Nanobody mutations against a plasmid-encoded fimbriae regulatory protein

An aspartate on a helix near the N-terminus was the landmark of this site on the plasmid-encoded fimbriae regulatory protein of Enterobacteriaceae. Beside it lay a polar loop and a largely nonpolar helical patch. All structures here were predicted, and the outcomes were computed from their interfaces rather than measured.

Target sequence: MSNDACDKILSFMQSQANGRINIPVRTRSIADAAGLIIYQARAYLVTLEGAGVVEKMNAGKGVSGRWRLV

Starting nanobody: EVQVVESGGGLVQPGGSLRLSCAASGFSFENPNILVGWYRQAPGNQHERVAIITYDGVVDYPDSVKGRFTISRDNAKNTGYLQMNSLKSEDTAVYYCAAHQLSDPGKSYWGQGTQVTVSS

A model of the two together, with the target as the first chain:
Amino acid sequence: MSNDACDKILSFMQSQANGRINIPVRTRSIADAAGLIIYQARAYLVTLEGAGVVEKMNAGKGVSGRWRLV
Amino acid sequence: EVQVVESGGGLVQPGGSLRLSCAASGFSFENPNILVGWYRQAPGNQHERVAIITYDGVVDYPDSVKGRFTISRDNAKNTGYLQMNSLKSEDTAVYYCAAHQLSDPGKSYWGQGTQVTVSS
Repeated sequence: MSNDACDKILSFMQSQANGRINIPVRTRSIADAAGLIIYQARAYLVTLEGAGVVEKMNAGKGVSGRWRLV
Repeated sequence: EVQVVESGGGLVQPGGSLRLSCAASGFSFENPNILVGWYRQAPGNQHERVAIITYDGVVDYPDSVKGRFTISRDNAKNTGYLQMNSLKSEDTAVYYCAAHQLSDPGKSYWGQGTQVTVSS
């Protein structure tokens, strides 16, 4: 059994960090790229943040957060 | 008891190689939700991620080690590895293995660390 959702998120984030500008990406964009609903994407991103792989950028309450590779 | 334990650290000259191991017990690396990472901390610094690997083998490395370090995992043996080549003095640190459970909320298990010293 595999967890290809995490693989898709990580691969997408790596593609967004390619180049010199590491622009934060909305949670919705990550979810769409990975074929996930926002709840699923956020759960993976929180764990990846704890693992030091991504960081969450300043996002207001009720607004989808933005994330980038660390 | 749930734990991960690092081994393989030591003293090596610049340009040398070391292979670190991370042995897990009390849980299984055959769980697709387990993300394995290697981290390092030099005195006076915050810890730095040096590698992560997913269950299916997707990896990520910071630029400081890319091309020199290779993370791998043998899920059947409950063991992760970090192959460190072309070592430099700035790689001197305590190296930690971590296993992160991909869930909400996630949970992480950290080893006690193994010292790597790169010195002439």

Numbering is sequential along each chain, not by an antibody scheme. Every mutation was in the nanobody, and each variant was built on and compared with the best design so far.

The first variant combined Thr54Asn, Asp56Arg and Val59Thr in CDR2. Thr54 had hydrogen-bonded to target Asp7, and the Val59 backbone to target Gln14. Asp56 had touched target Ser2 and bonded to the Asn3 backbone, close to the like charge of Asp7. Computed binding went down. No reliable pose emerged, and the three effects could not be separated.

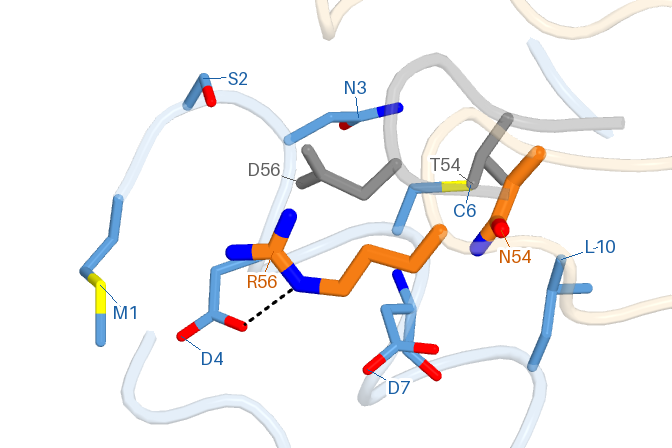
Asp56Arg and Thr54Asn near target Ser2, Asn3 and Asp7, with old side chains gray, new ones orange and target residues blue. In every panel, a dashed line is a polar contact in that particular model; only those that persist from model to model count as bonds in the text.

Tyr55Asn came next with Val59Leu, changing a CDR2 ring that rested on target Met1 and Ser2 and the residue whose backbone bonded to Gln14. The pair ranked lower. Its placement was too uncertain to show which mutation mattered.

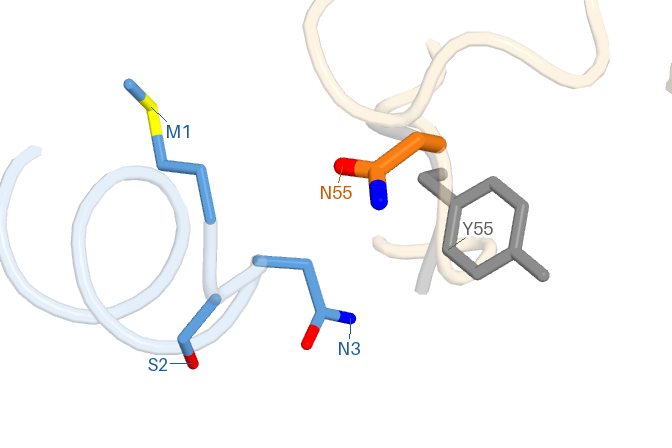
Tyr55Asn beside target Met1, Ser2 and Asn3.

Asn33Gln, Tyr55Trp and Leu102Ser spanned all three CDRs. Asn33 had bonded to target Asn3, Tyr55 had lain on the target's N-terminus, and Leu102 had packed against target Cys6, Tyr44 and Thr47. The set was computed to be unfavorable, with no dependable pose. Losing leucine's nonpolar bulk was one possible cause.

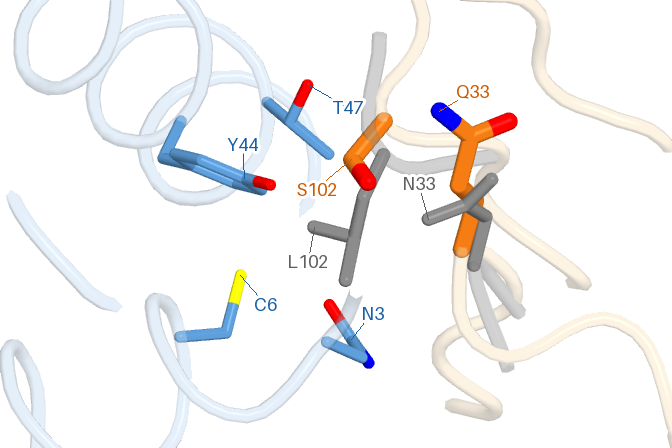
Leu102Ser and Asn33Gln with target Asn3, Cys6, Tyr44 and Thr47.

Pro32Val replaced a CDR1 proline lying against target Met1 and Ser2. The ranking stayed about level, so the mutation was not kept. Valine retained those contacts and added packing and a backbone hydrogen bond to target Asn3, with no evident benefit.

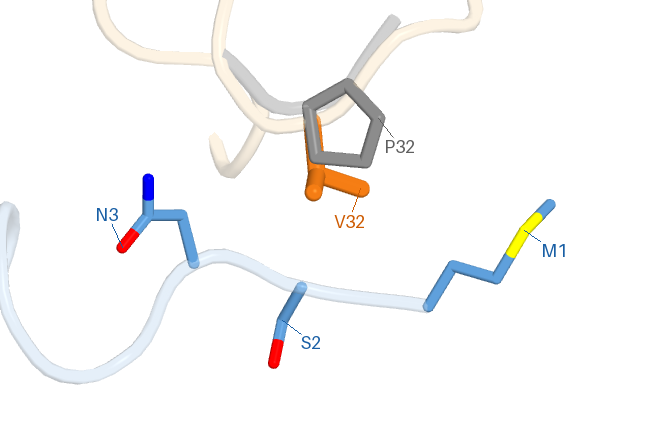
Pro32Val next to target Met1, Ser2 and Asn3.

Thr54Tyr put a large ring in place of the small side chain bonded to target Asp7. It scored below the starting design and could not be placed with confidence. Tyrosine was probably too long to reproduce threonine's hydrogen bond.

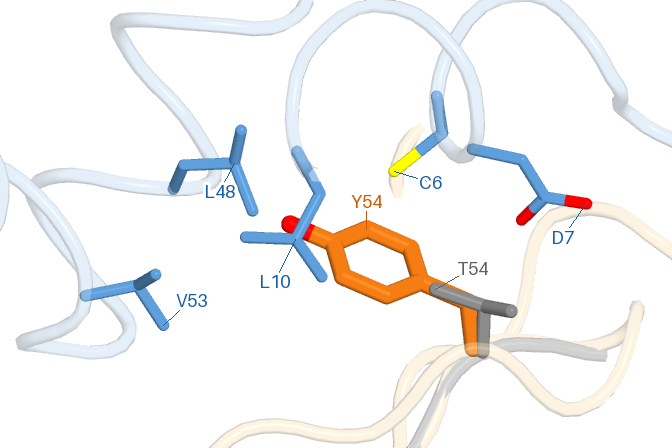
Thr54Tyr laid onto the earlier pose, near target Cys6, Asp7 and Leu10.

With Tyr55Ser, the ring on target Met1 and Ser2 gave way to a small polar group. This was expected to reduce affinity. The pose became uncertain, suggesting that the starting design relied on that ring's packing.

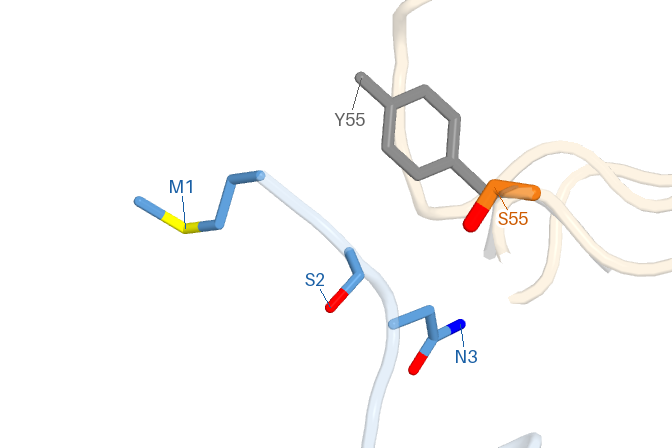
Tyr55Ser facing target Met1, Ser2 and Asn3.

Another variant joined Leu35Lys, Tyr55Ile and Asp56Ser. Leu35 in CDR1 had only grazed target Leu48 and Ala51, while the other two had met the target's N-terminal loop. It ranked lower and lacked a trustworthy pose. A charge beside the nonpolar patch may have contributed, though it was never tested alone.

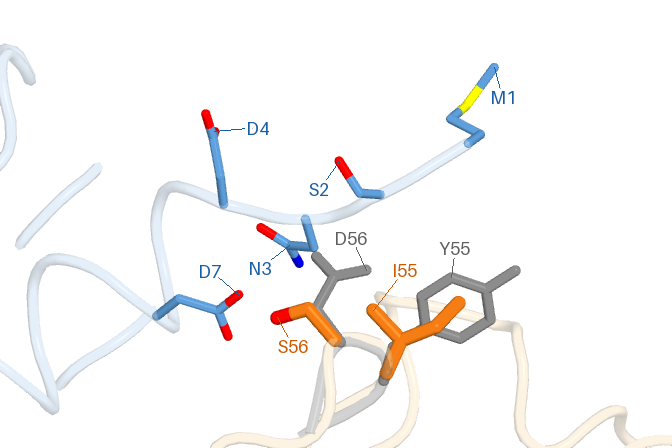
Asp56Ser and Tyr55Ile overlaid on the earlier pose, by target Ser2, Asn3 and Asp7.

Asn33Tyr and Leu102Asp altered the hydrogen-bond partner of target Asn3 and the leucine on target Cys6, Tyr44 and Thr47. Computed binding fell, leaving no contacts that could be trusted. Burying a carboxylate is usually costly, which might account for part of the drop.

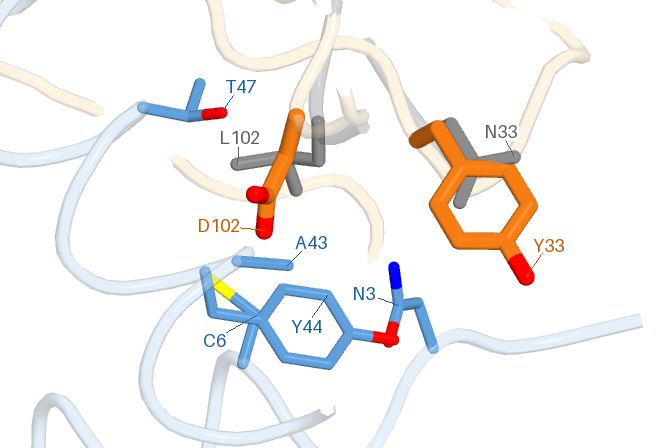
Leu102Asp and Asn33Tyr on the earlier pose, with target Asn3, Cys6, Tyr44 and Thr47.

Tyr55Asp, Asp60Glu and Asp104Glu followed. Tyr55 had covered target Met1 and Ser2, Asp60 in CDR2 had bonded to target Gln14, and Asp104 in CDR3 had no consistent partner. The variant scored below the start, with its position unresolved. Extra negative charge near the target's aspartates was a plausible liability.

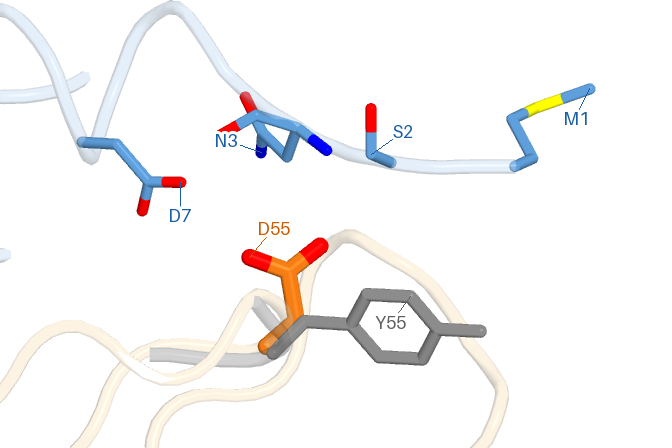
Tyr55Asp set onto the earlier pose, near target Met1, Ser2 and Asp7.

Tyr55Trp was then paired with Val59Leu, enlarging both the ring on the target's N-terminus and the residue backbone-bonded to target Gln14. The result was computed to be unfavorable. No clear pose was available to explain it, but keeping position 55 aromatic was not enough.

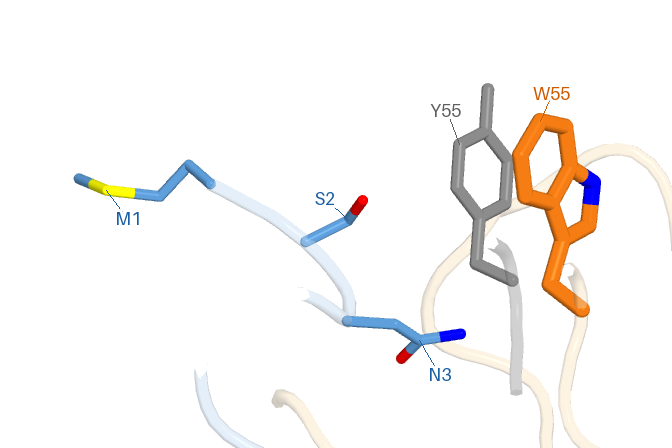
Tyr55Trp alongside target Met1, Ser2 and Asn3.

Tyr55Val alone offered target Met1 and Ser2 a short, branched side chain instead of the ring. It ranked lower, without a settled pose. Like serine, valine may have lacked the reach this starting interface needed.

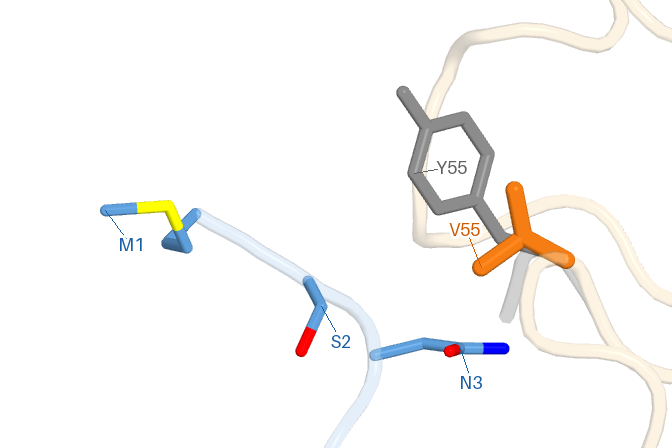
Tyr55Val with target Met1, Ser2 and Asn3.

Pro32Val returned with Ile52Pro and Asp60Glu. The original residues had met the target's N-terminus, Val53 and Gln14, respectively. Predicted binding declined, and the modelled complex was unreliable. Since Pro32Val alone had been neutral, suspicion fell on the other two, particularly a proline that could distort the start of CDR2.

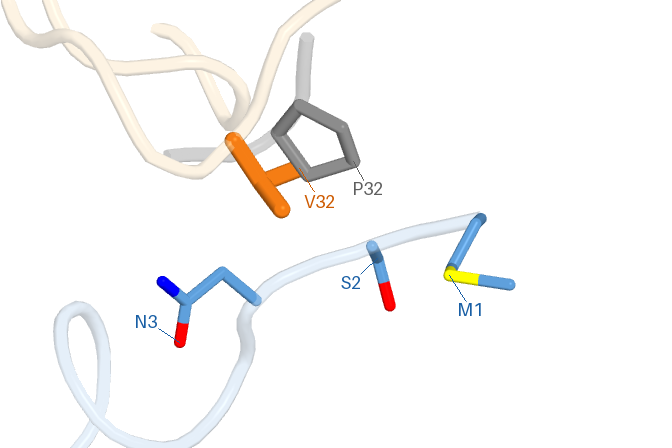
Pro32Val superimposed on the earlier pose, beside target Met1, Ser2 and Asn3.

Asp56Ser and His100Phe changed the acid near target Ser2, Asn3 and Asp7 and the CDR3 histidine on target Ala51. Computed binding went up sharply, making this the best design so far. Ser56 hydrogen-bonded to target Asp7, Phe100 still lay on Ala51, and the Leu102 backbone gained a bond to target Thr47. Pro32 shifted from target Met1 and Ser2 to Asn3, which lost its bond to binder Asn33. Relief of charge repulsion and a more nonpolar partner for the alanine were both plausible reasons, but neither mutation was isolated.

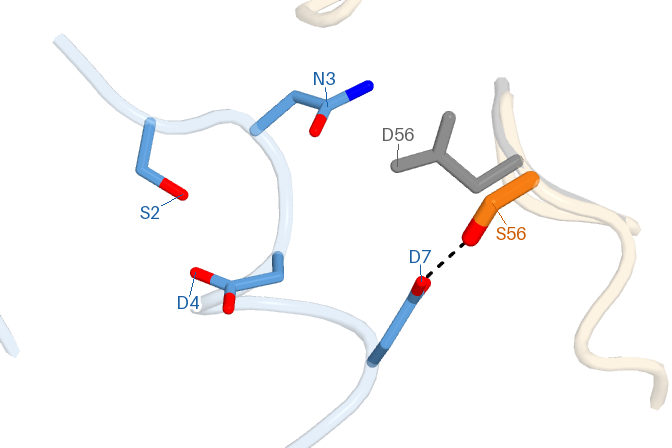
Asp56Ser among target Ser2, Asn3, Asp4 and Asp7.

On that background, Ser56Lys replaced the serine bonded to target Asp7. The variant ranked higher and was carried forward. Lys56 lay against target Asp4 and Asp7 and bonded to Asp7 through its own backbone. Thr54 gained packing on target Cys6 and Asp7, and Asn33 a bond to target Tyr44. A long, positive side chain likely suited this acidic spot, although no salt bridge was seen. Arginine's earlier result, mixed with two other mutations, had not been a clean test of charge.

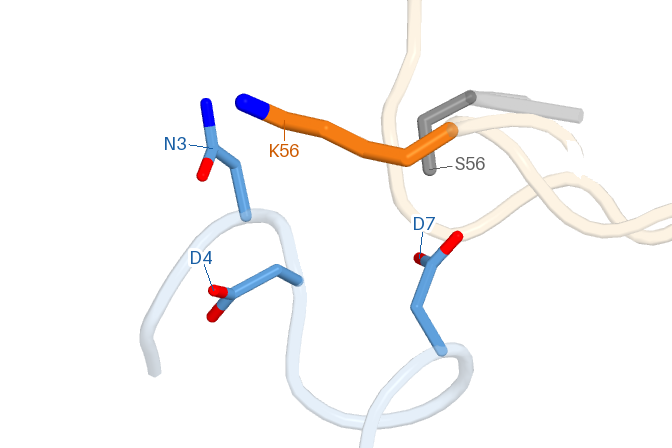
Ser56Lys beside target Asn3, Asp4 and Asp7.

Pro32Glu, Asp60Asn and Leu102Phe were added together. Pro32 had touched target Asn3 and Asp60 had bonded to target Gln14, while Leu102 had sat on target Cys6, Tyr44, Thr47 and Leu48. This variant scored above its parent and became the best design so far. Glu32 only brushed Asn3, Asn60 kept the Gln14 bond, and Phe102 covered the same patch without the backbone bond to Thr47. Asn33 traded target Tyr44 for packing on Asn3 and a bond to its backbone, and framework Arg49 bonded to the backbone of target Val70. Val59 lost its bond to target Gln14, and Pro105 its contact with target Val46. The larger ring may have filled the patch better, but the credit belonged to the set.

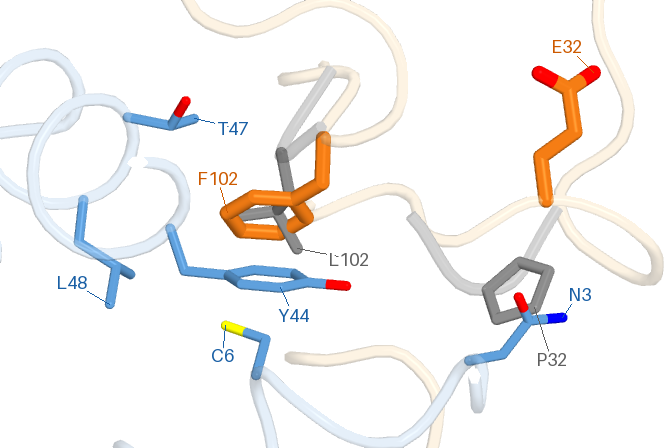
Leu102Phe and Pro32Glu with target Asn3, Cys6, Tyr44, Thr47 and Leu48.

Asn31Lys, Tyr55Asn and Asn60Leu came next. Asn31 in CDR1 had skimmed target Asn3, Tyr55 now rested on that same residue, and Asn60 had bonded to target Gln14. Computed binding was essentially unchanged, and the mutations were left behind. Lys31 had no lasting contact, Asn55 bonded to the Asn3 backbone, and Leu60 leaned on Gln14. Asn33 switched its bond back to target Tyr44. Either the effects offset one another, or this interface depended less on Tyr55 than the starting one had.

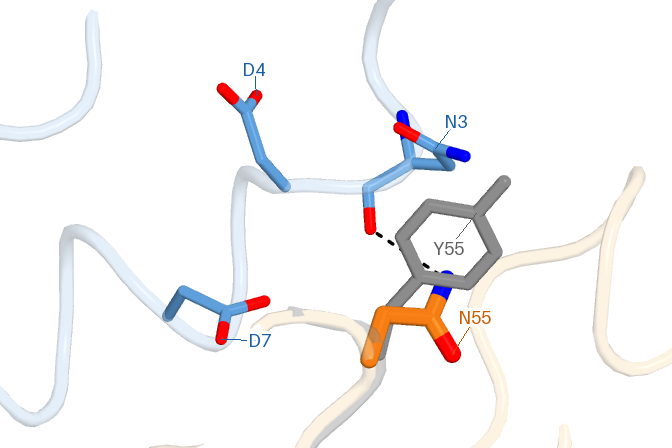
Tyr55Asn near target Asn3, Asp4 and Asp7.

Lys56Val shortened and neutralized the side chain lying across target Asp4 and Asp7. It ranked far lower, so lysine stayed. Valine touched only Asp7, without the backbone bond. Asn33 lost its hold on target Asn3 and Thr54 its packing on Asp7, although Phe100 gained contact with target Gly50. Lysine's length, its charge or both seemed to support this whole side of the interface.

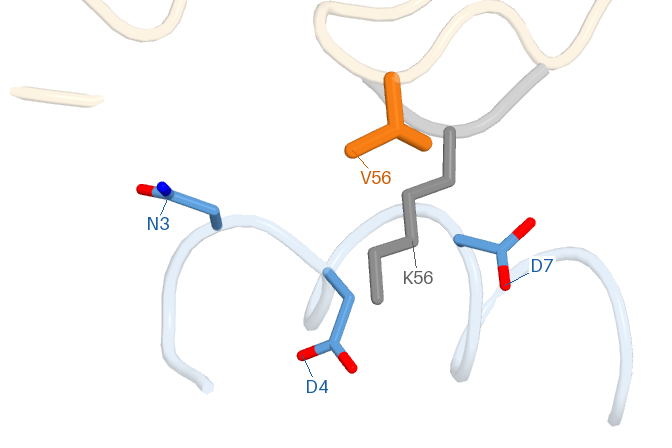
Lys56Val facing target Asn3, Asp4 and Asp7.

The best design overall carried Pro32Glu, Asp56Lys, Asp60Asn, His100Phe and Leu102Phe. It ranked far above the start, with a confidently predicted interface.

Final nanobody: EVQVVESGGGLVQPGGSLRLSCAASGFSFENENILVGWYRQAPGNQHERVAIITYKGVVNYPDSVKGRFTISRDNAKNTGYLQMNSLKSEDTAVYYCAAFQFSDPGKSYWGQGTQVTVSS

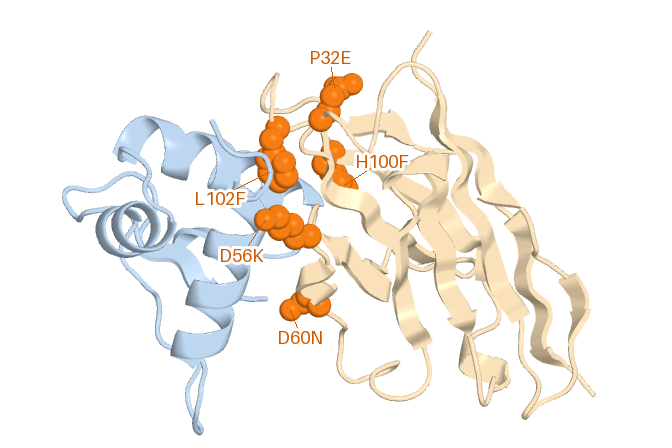
The final complex, with the target pale blue, the nanobody pale orange and side chains that differ from the start as orange spheres.

For this target, the predictions favored a CDR2 built around target Asp7, with hydrogen bonds from the small Thr54 and the backbones of Lys56 and Gly57, and packing from Val58. The clearest preference was lysine over serine or valine at position 56. In CDR3, the favored design set nonpolar rings on the helical patch, Phe100 on target Thr47 and Ala51 and Phe102 on target Cys6, Tyr44, Thr47 and Leu48, though neither was tested alone. Around these, Asn33 and Tyr55 met target Asn3, Ile52 covered target Val53, Asn60 bonded to target Gln14, and framework Tyr39 and Arg49 held the target's backbone.

The predictions argued against a bulky ring at 54, valine at 56, and shrinking Tyr55 in the starting interface. More tentatively, they disfavored acids facing target Asp7, polar or charged residues at 102, and proline at 52.